# Reading a nanobody's interface with a CinA family protein

## The surface the binder covers

The target is a CinA family protein from Acholeplasma, possibly one domain of a longer chain. The binder is a nanobody, a single antibody domain that recognises its partner mainly through three loops, CDR1, CDR2 and CDR3. Every structure and every verdict below is computed: the outcomes reflect how good the interface is predicted to be, and no experiment stands behind them.

The target sequence: MKNIVEILIEKKLTLSCAESITGGNLIGTLIKIPNASLVIKESFVVYSDEAKHEILNIPLEVIEKNGVVSREVARFMAKNLHEKTHADIAISTTGYASGNFPHHAYVGIYYQGEIFLYHKDFNENQSREQNIEELVQYIITLLPEIIV

The starting binder: QVQLVESGGGLVQAGDSLRLSCAASGRTSSGRTTGWFRQALGKEREFVAVILAINGNTYYTDSVKGRFTISRDNAKNTVYLQMNSLKPEDTAVYYCARLRRGGNPLSRDPSAYAYWGQGTQVTVSS

Here is the predicted structure of the unmutated complex.
Amino acid sequence: MKNIVEILIEKKLTLSCAESITGGNLIGTLIKIPNASLVIKESFVVYSDEAKHEILNIPLEVIEKNGVVSREVARFMAKNLHEKTHADIAISTTGYASGNFPHHAYVGIYYQGEIFLYHKDFNENQSREQNIEELVQYIITLLPEIIV
Amino acid sequence: QVQLVESGGGLVQAGDSLRLSCAASGRTSSGRTTGWFRQALGKEREFVAVILAINGNTYYTDSVKGRFTISRDNAKNTVYLQMNSLKPEDTAVYYCARLRRGGNPLSRDPSAYAYWGQGTQVTVSS
């Protein structure tokens, strides 16, 4: 059974991540798979509004208008990550894993000129760590649905 | 274009087994995420089971766990639903469907699916 890195190698695709809620855990999980260096390009942890603006050129008014945890911010993060890295696949994550906000996340995935957007709610009874790990695994299940 | 054709339905007694097949025609990648849904008379189409692309993980609605098994034969481009210990409540038209490109494979909403078969009737008499 092929893992995601084997699929990416076979299809000659490169991948980058712009991680907020996942904090590097997405790329950190992927690099544990053998031969990941053949497909992984630069990735960024954009753990503040300023980082999203400064590193990925997300307009501050987009963040202000939509909120930093939103479909549209996830879209801009993925789009601008692709433009910056030229990776074939550009993945963005933004969300709330704990705290006083509803626990949820948005995921953006750029591929071949399209940006696929996903929303995931977390069970309120799960820890911050569980929510982040669940989100990472969820994103890994999404990639084959886009690239195959 | 992809066409999905279900087969294997019929009239059976409670406790019996049936195996449904979903054959994909046309030039399409095998191993794509494929789900089974069912629609009982007067009800909305409901999720039954799914087998995910690539890793082949399977998920089931609670009412069929332990009784139904979804499986795939990539060489034949066919997905199966083995239905054991059938109950009158399982009576429905069963549809196979292929997940929309880029869809959420964990969604149980029919709107996440783009290609649908015509359906096959399963009737379980008490």

Residues are numbered sequentially along each chain, not by an antibody numbering scheme.

The covered surface has three parts. One is helical and largely greasy, with target residues I4 and I7 near the start of the chain and Y138, I140, T141, L142 and P144 near its end. Beside it lies a strand region that includes E114, Y118 and K120. The third part is the acidic E145 with its neighbours I146 and V148.

In the starting binder, CDR1 places T33 at target E145 and R32 at V148. CDR2 rests I54 on I7 and P144. CDR3 does the most: R101 forms a salt bridge with E114, the backbone of G102 hydrogen-bonds to Y118 and E145, and N104, P105 and L106 lie along the helix. Each design below changes one or two binder residues of the parent, the best design so far, and replaces it only if it is predicted to be better.

## CDR1 beside E145

Does T33D compromise recognition of the target? Yes, recognition is predicted to be severely compromised, and the parent stays. In the parent, binder T33 hydrogen-bonds to target E145. With D33 the model settles on no reliable pose, so no new contact can be read. A likely reason is charge: aspartate brings a second negative group up to a glutamate, where threonine is neutral.

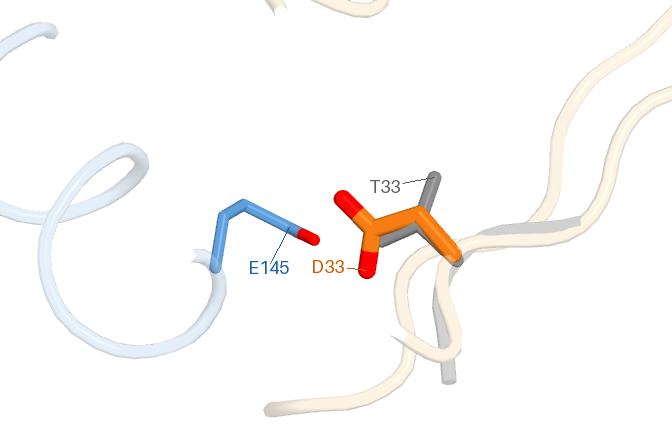
Binder change T33D beside target E145, with the old side chain gray, the new one orange and the target blue; the variant is laid onto the earlier design's pose. The close-ups each come from a single predicted structure, whose polar contacts are dashed; the text follows the consensus of the predictions, so the two can differ.

## CDR3 beside the tyrosines

Is complex formation with the target favoured or disfavoured by N104D together with R108P? Favoured, according to the prediction, and this design becomes the parent. N104 hydrogen-bonds to target Y138 and packs against it. D104 keeps both contacts and also packs on Y118. Position 108 has no steady contact with the target before or after. The added tyrosine contact may help, but the two changes arrive together, so neither can claim the gain.

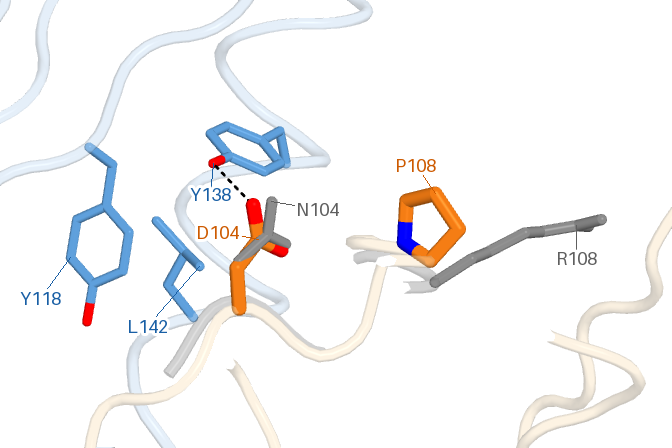
Binder changes N104D and R108P, with target residues Y118, Y138 and L142.

## CDR2 over the greasy patch

Does I54W sacrifice binding strength? No, predicted strength improves, and W54 is carried forward. I54 packs on target I7 and P144. W54 keeps those two and reaches N3 and I140 as well, while D104 in CDR3 gains a contact with L142. The change stands alone, so the predicted gain belongs to it. The probable reason is size: a large aromatic side chain covers more of this mostly nonpolar patch than isoleucine does.

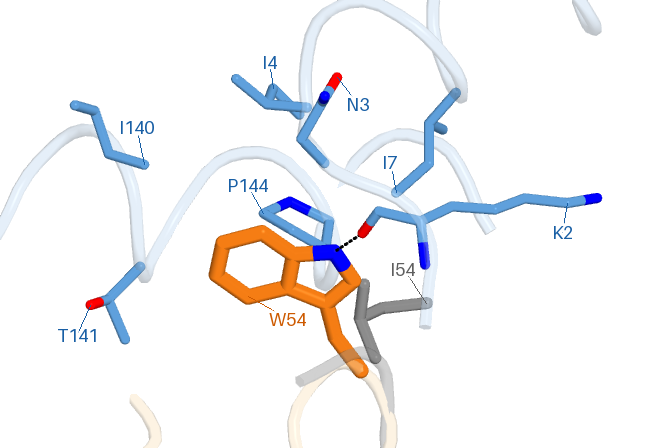
Binder change I54W, with target residues K2, N3, I4, I7, I140, T141 and P144.

## The CDR3 loop from G102 to D104

We would like to know, if possible, whether the variant with G102K and D104W should be considered a downgrade from the parent. Yes, a large one by prediction, and the parent is kept. In the parent, the backbone of G102 hydrogen-bonds to target Y118 and E145, while D104 packs on Y118, Y138 and L142 and hydrogen-bonds to Y138. The variant yields no dependable pose. Both changes put a much bulkier side chain into a closely engaged loop, which may be the trouble, though their effects cannot be separated.

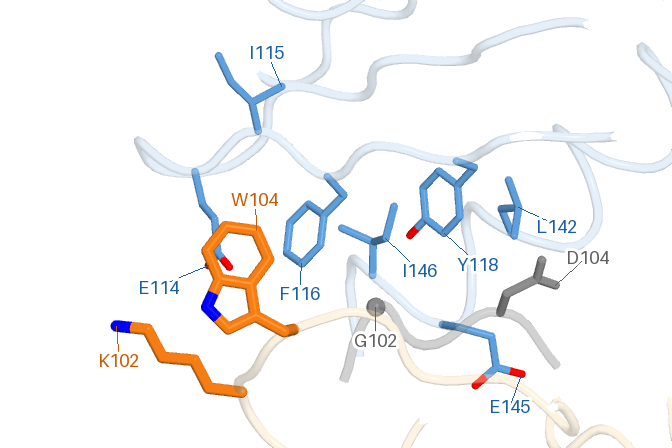
Binder changes G102K and D104W, laid onto the earlier design's pose, with target residues E114, I115, F116, Y118, L142, E145 and I146.

How do G102F and G103N alter the way the binder recognises the target? Recognition is predicted to worsen greatly, and the parent is unchanged. G102 makes the backbone hydrogen bonds just described, and G103 has only a faint contact with target E145. Once again the model finds no pose it can trust. Glycine has no side chain, so each change adds bulk where there was none. That is a plausible cause, but the pair does not show which position matters more.

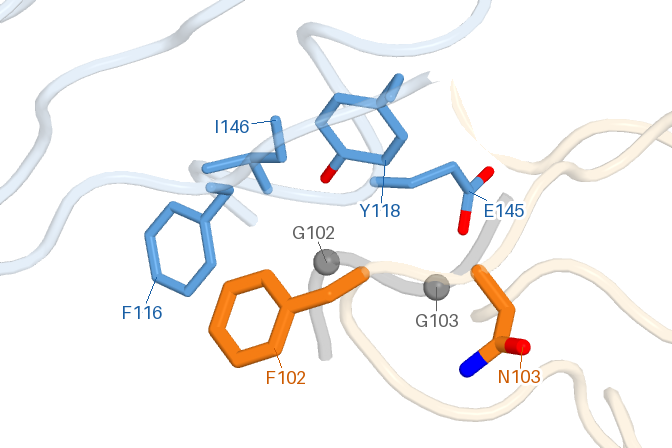
Binder changes G102F and G103N, with target residues F116, Y118, E145 and I146.

Does combining T33V with D104G compromise recognition of the target? Yes, severely, in the prediction, so the parent remains. T33 in the parent both hydrogen-bonds to and packs on target E145, and D104 holds its contacts with Y118, Y138 and L142. The variant has no pose firm enough to read. Valine and glycine side chains cannot form hydrogen bonds, so both polar contacts are probably lost, but the design cannot say which loss costs more.

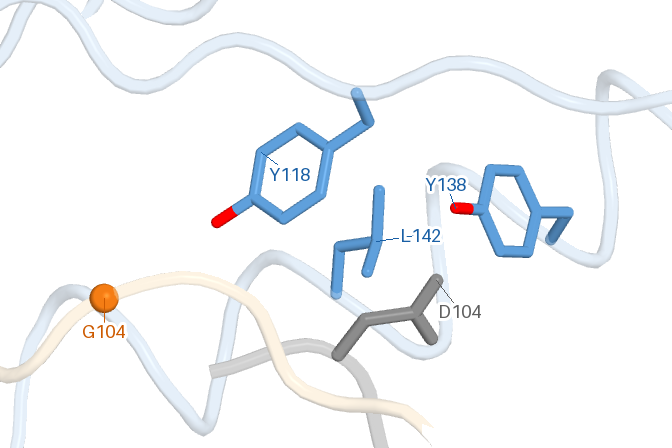
Binder change D104G, laid onto the earlier design's pose, with target residues Y118, Y138 and L142.

Is complex formation with the target favoured or disfavoured by D104Q? Strongly disfavoured, by prediction, and D104 stays in the parent. Here the change is alone and the contacts can be read. Q104 still packs on target Y118 and still hydrogen-bonds to Y138, but its packing on Y138 and L142 is gone. Glutamine is longer than aspartate and carries no charge; either difference could contribute. Keeping the hydrogen bond is evidently not enough.

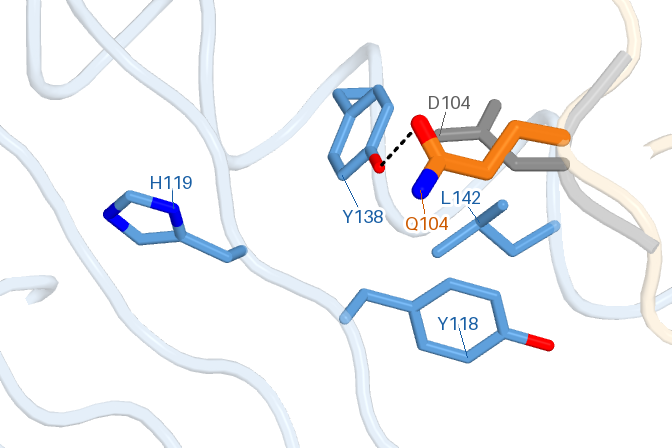
Binder change D104Q, with target residues Y118, H119, Y138 and L142.

## CDR2 again, at positions 54 and 56

Do W54I and G56D, made together, sacrifice binding strength? Yes, some predicted strength is sacrificed, and W54 is retained. I54 keeps contact with target N3, I7 and P144 but loses I140. In CDR3, D104 loses L142 while P105 gains T141. Position 56 has no steady contact in either design. The smaller side chain at 54 covers less of the patch, which fits the result, though G56D may contribute too.

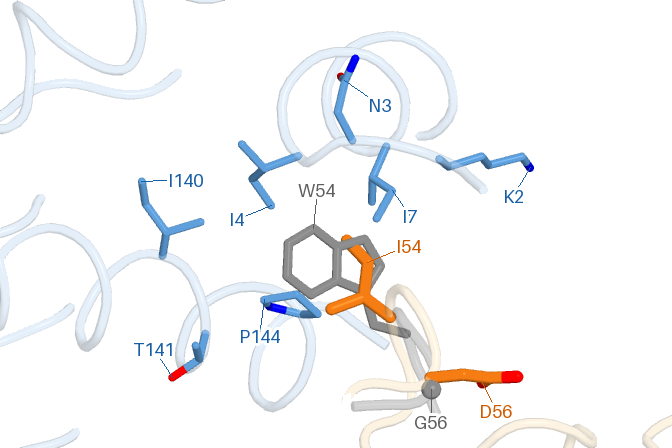
Binder changes W54I and G56D, with target residues K2, N3, I4, I7, I140, T141 and P144.

## CDR3 from L99 to P105

We would like to know, if possible, whether the variant with D104E and P105L should be considered a downgrade from the parent. Yes, a steep one by prediction, and the parent holds. D104 makes its usual contacts with target Y118, Y138 and L142, and P105 packs on E145. The variant gives no pose worth reading. Glutamate keeps the negative charge of aspartate but is longer, so length may matter at 104. Leucine at 105 could equally be at fault.

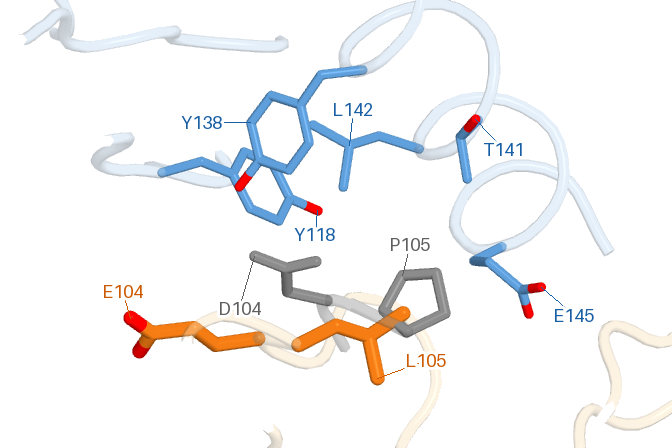
Binder changes D104E and P105L, laid onto the earlier design's pose, with target residues Y118, Y138, T141, L142 and E145.

How do G102S and G103S alter the way the binder recognises the target? Recognition is predicted to worsen greatly, and both glycines stay. The parent's backbone hydrogen bonds from G102 to target Y118 and E145 can no longer be confirmed, because the model has no confidence in where the variant sits. Serine is small, yet it still adds a side chain that glycine lacks. Even that may be too much here, although the two positions change together.

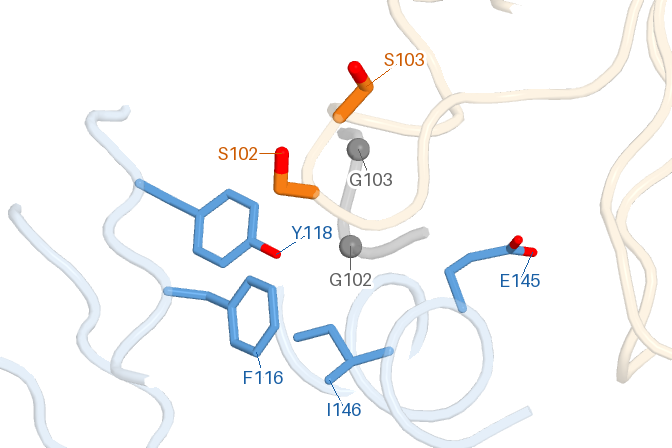
Binder changes G102S and G103S, with target residues F116, Y118, E145 and I146.

Does L99E compromise recognition of the target? Yes, the prediction is much poorer, and the parent keeps L99. That leucine packs on target E145. With E99 no convincing pose emerges. As with an aspartate at position 33, the likely problem is like charge: the binder would set a glutamate against the target's own.

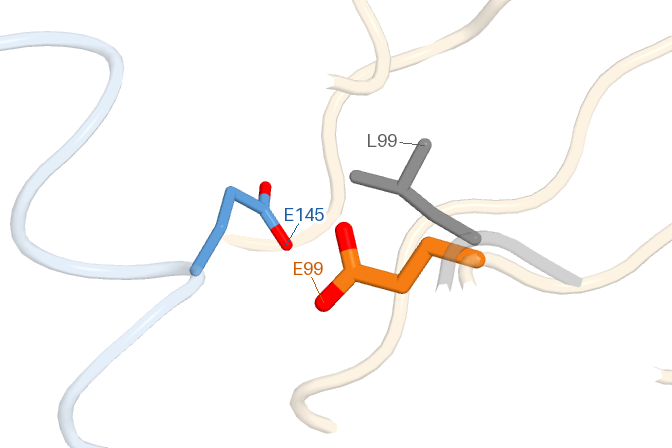
Binder change L99E beside target E145, laid onto the earlier design's pose.

## Where CDR2 meets CDR3

Is complex formation with the target favoured or disfavoured by L52F with D104E? Strongly disfavoured, in the prediction, and the parent stands. Yet E104 keeps every contact D104 had: packing on target Y118, Y138 and L142, and the hydrogen bond to Y138. L52 has only a slight touch on T141 and E145, and F52 has no steady contact. So small a loss does not explain so large a drop, and the contacts leave the cause open.

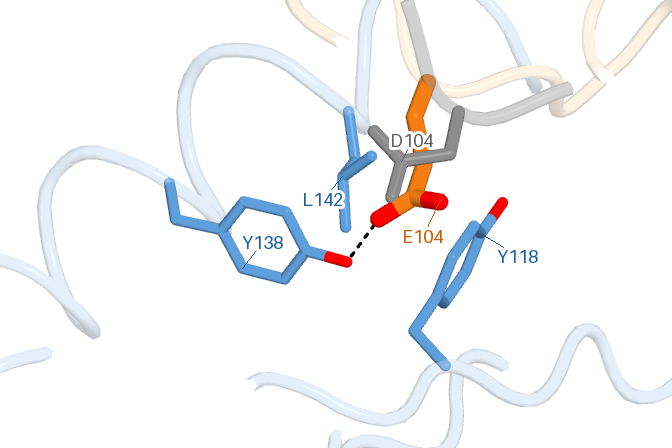
Binder change D104E, with target residues Y118, Y138 and L142.

Does N55Y sacrifice binding strength? Yes, predicted strength falls, though not drastically, and N55 remains. N55 only grazes target M1, whereas Y55 packs on it. L52 also gains T141, and P105 gains L142. Against this, W54 loses I140 and D104 loses L142. The larger side chain at 55 may disturb its neighbour W54, so that new contacts come at the expense of established ones.

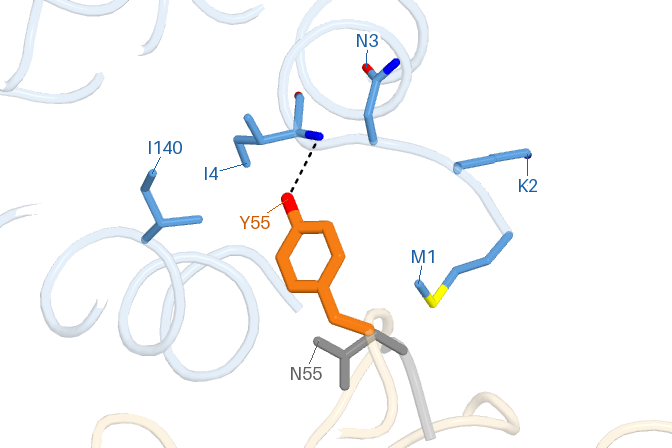
Binder change N55Y, with target residues M1, K2, N3, I4 and I140.

## CDR3 at its two ends

We would like to know, if possible, whether the variant with G103Y and L106I should be considered a downgrade from the parent. Yes, by a wide margin in the prediction, so the parent is kept. Y103 has no more than the faint contact with target E145 that G103 had. I106 loses the packing on Y138 that L106 provided, and D104 loses Y118. R101 gains I146. The lost tyrosine contacts probably matter, but the pair leaves the blame shared.

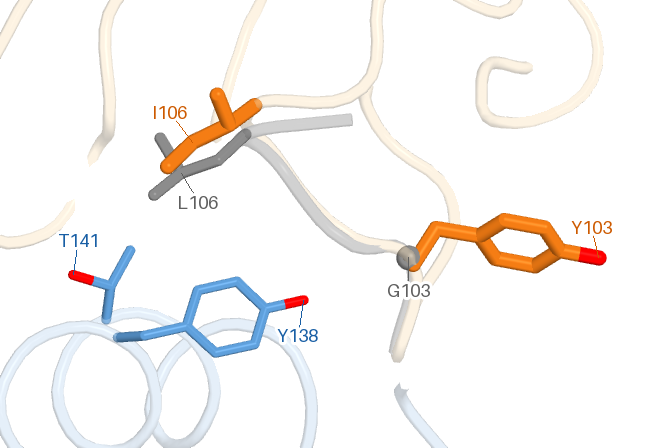
Binder changes G103Y and L106I, with target residues Y138 and T141.

How does L99I alter the way the binder recognises the target? Recognition is predicted to be essentially unchanged, so the parent is not replaced. I99 packs on target E145 just as L99 does, and R101 picks up a contact with I146. Leucine and isoleucine are both nonpolar and of equal size, which probably makes them interchangeable here.

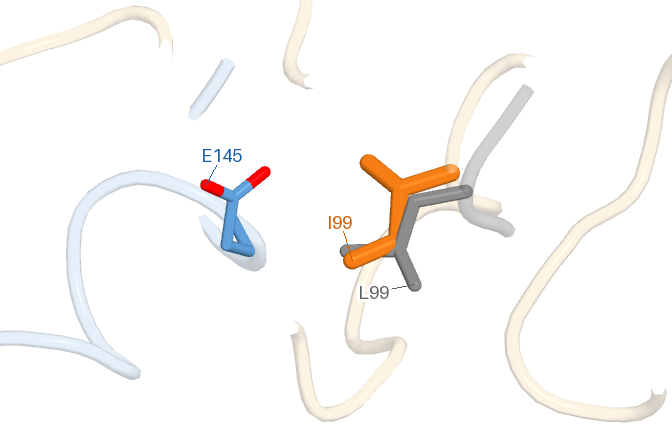
Binder change L99I beside target E145.

## The greasy patch and the helix together

Do W54F and P105F, made together, compromise recognition of the target? No, recognition is predicted to improve, and this design becomes the parent. F54 keeps target N3, I7 and P144, giving up I140 but gaining I4. P105 packs on E145; F105 packs instead on Y138, T141 and L142. R101 gains I146, while D104 loses L142. The new aromatic ring at 105 plausibly adds cover along the helix, but the gain belongs to the pair.

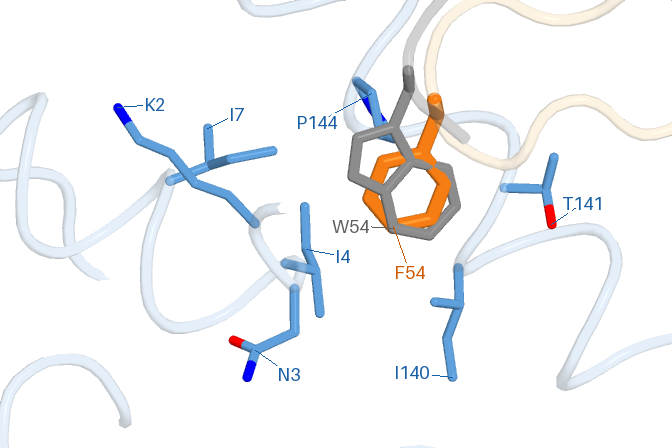
Binder change W54F, with target residues K2, N3, I4, I7, I140, T141 and P144.

This last parent is the best design overall, predicted to be far better than the starting binder. It differs from it by I54F, N104D, P105F and R108P.

The final binder: QVQLVESGGGLVQAGDSLRLSCAASGRTSSGRTTGWFRQALGKEREFVAVILAFNGNTYYTDSVKGRFTISRDNAKNTVYLQMNSLKPEDTAVYYCARLRRGGDFLSPDPSAYAYWGQGTQVTVSS

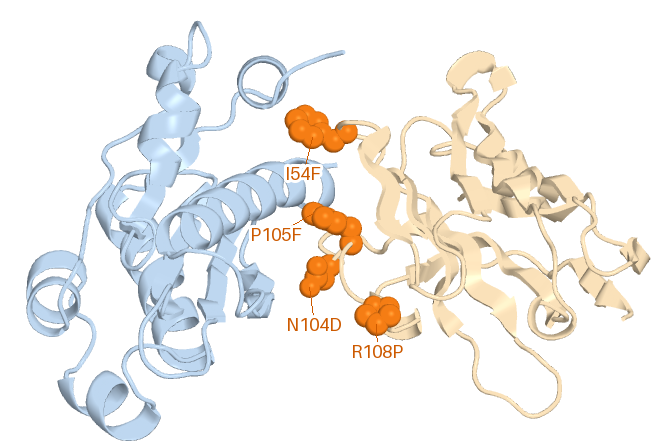
The whole final complex, with the target pale blue, the binder pale orange, and the side chains that differ from the start shown as orange spheres.

## What this target wants from a binder

Over the patch formed by target N3, I4, I7 and P144, the predictions favor a large aromatic side chain at binder position 54. Tryptophan beats isoleucine on its own, and phenylalanine does well alongside P105F. Phenylalanine at 105 is promising beside Y138, T141 and L142, but it is never tested alone.

Facing Y118 and Y138, the predictions favor aspartate at 104. Glutamine alone is much worse, and glutamate, glycine and tryptophan all fail in company with other changes. At 106, leucine is the safer choice, though isoleucine is tried only beside G103Y.

Near E145, the advice is to avoid negative charge: T33D and L99E both fare badly. Threonine suits 33, and leucine or isoleucine suits 99. G102 is best left as glycine, since every variant that replaces it does far worse, always with a second change. G103 deserves the same caution. R101, with its salt bridge to E114, is never varied, so keeping it is sensible but untested.

Finally, more contact is not always better. N55Y gains packing and is still predicted to be worse, and L52F with D104E keeps nearly all its contacts and drops sharply. A list of contacts guides the choice of a change, but does not settle it.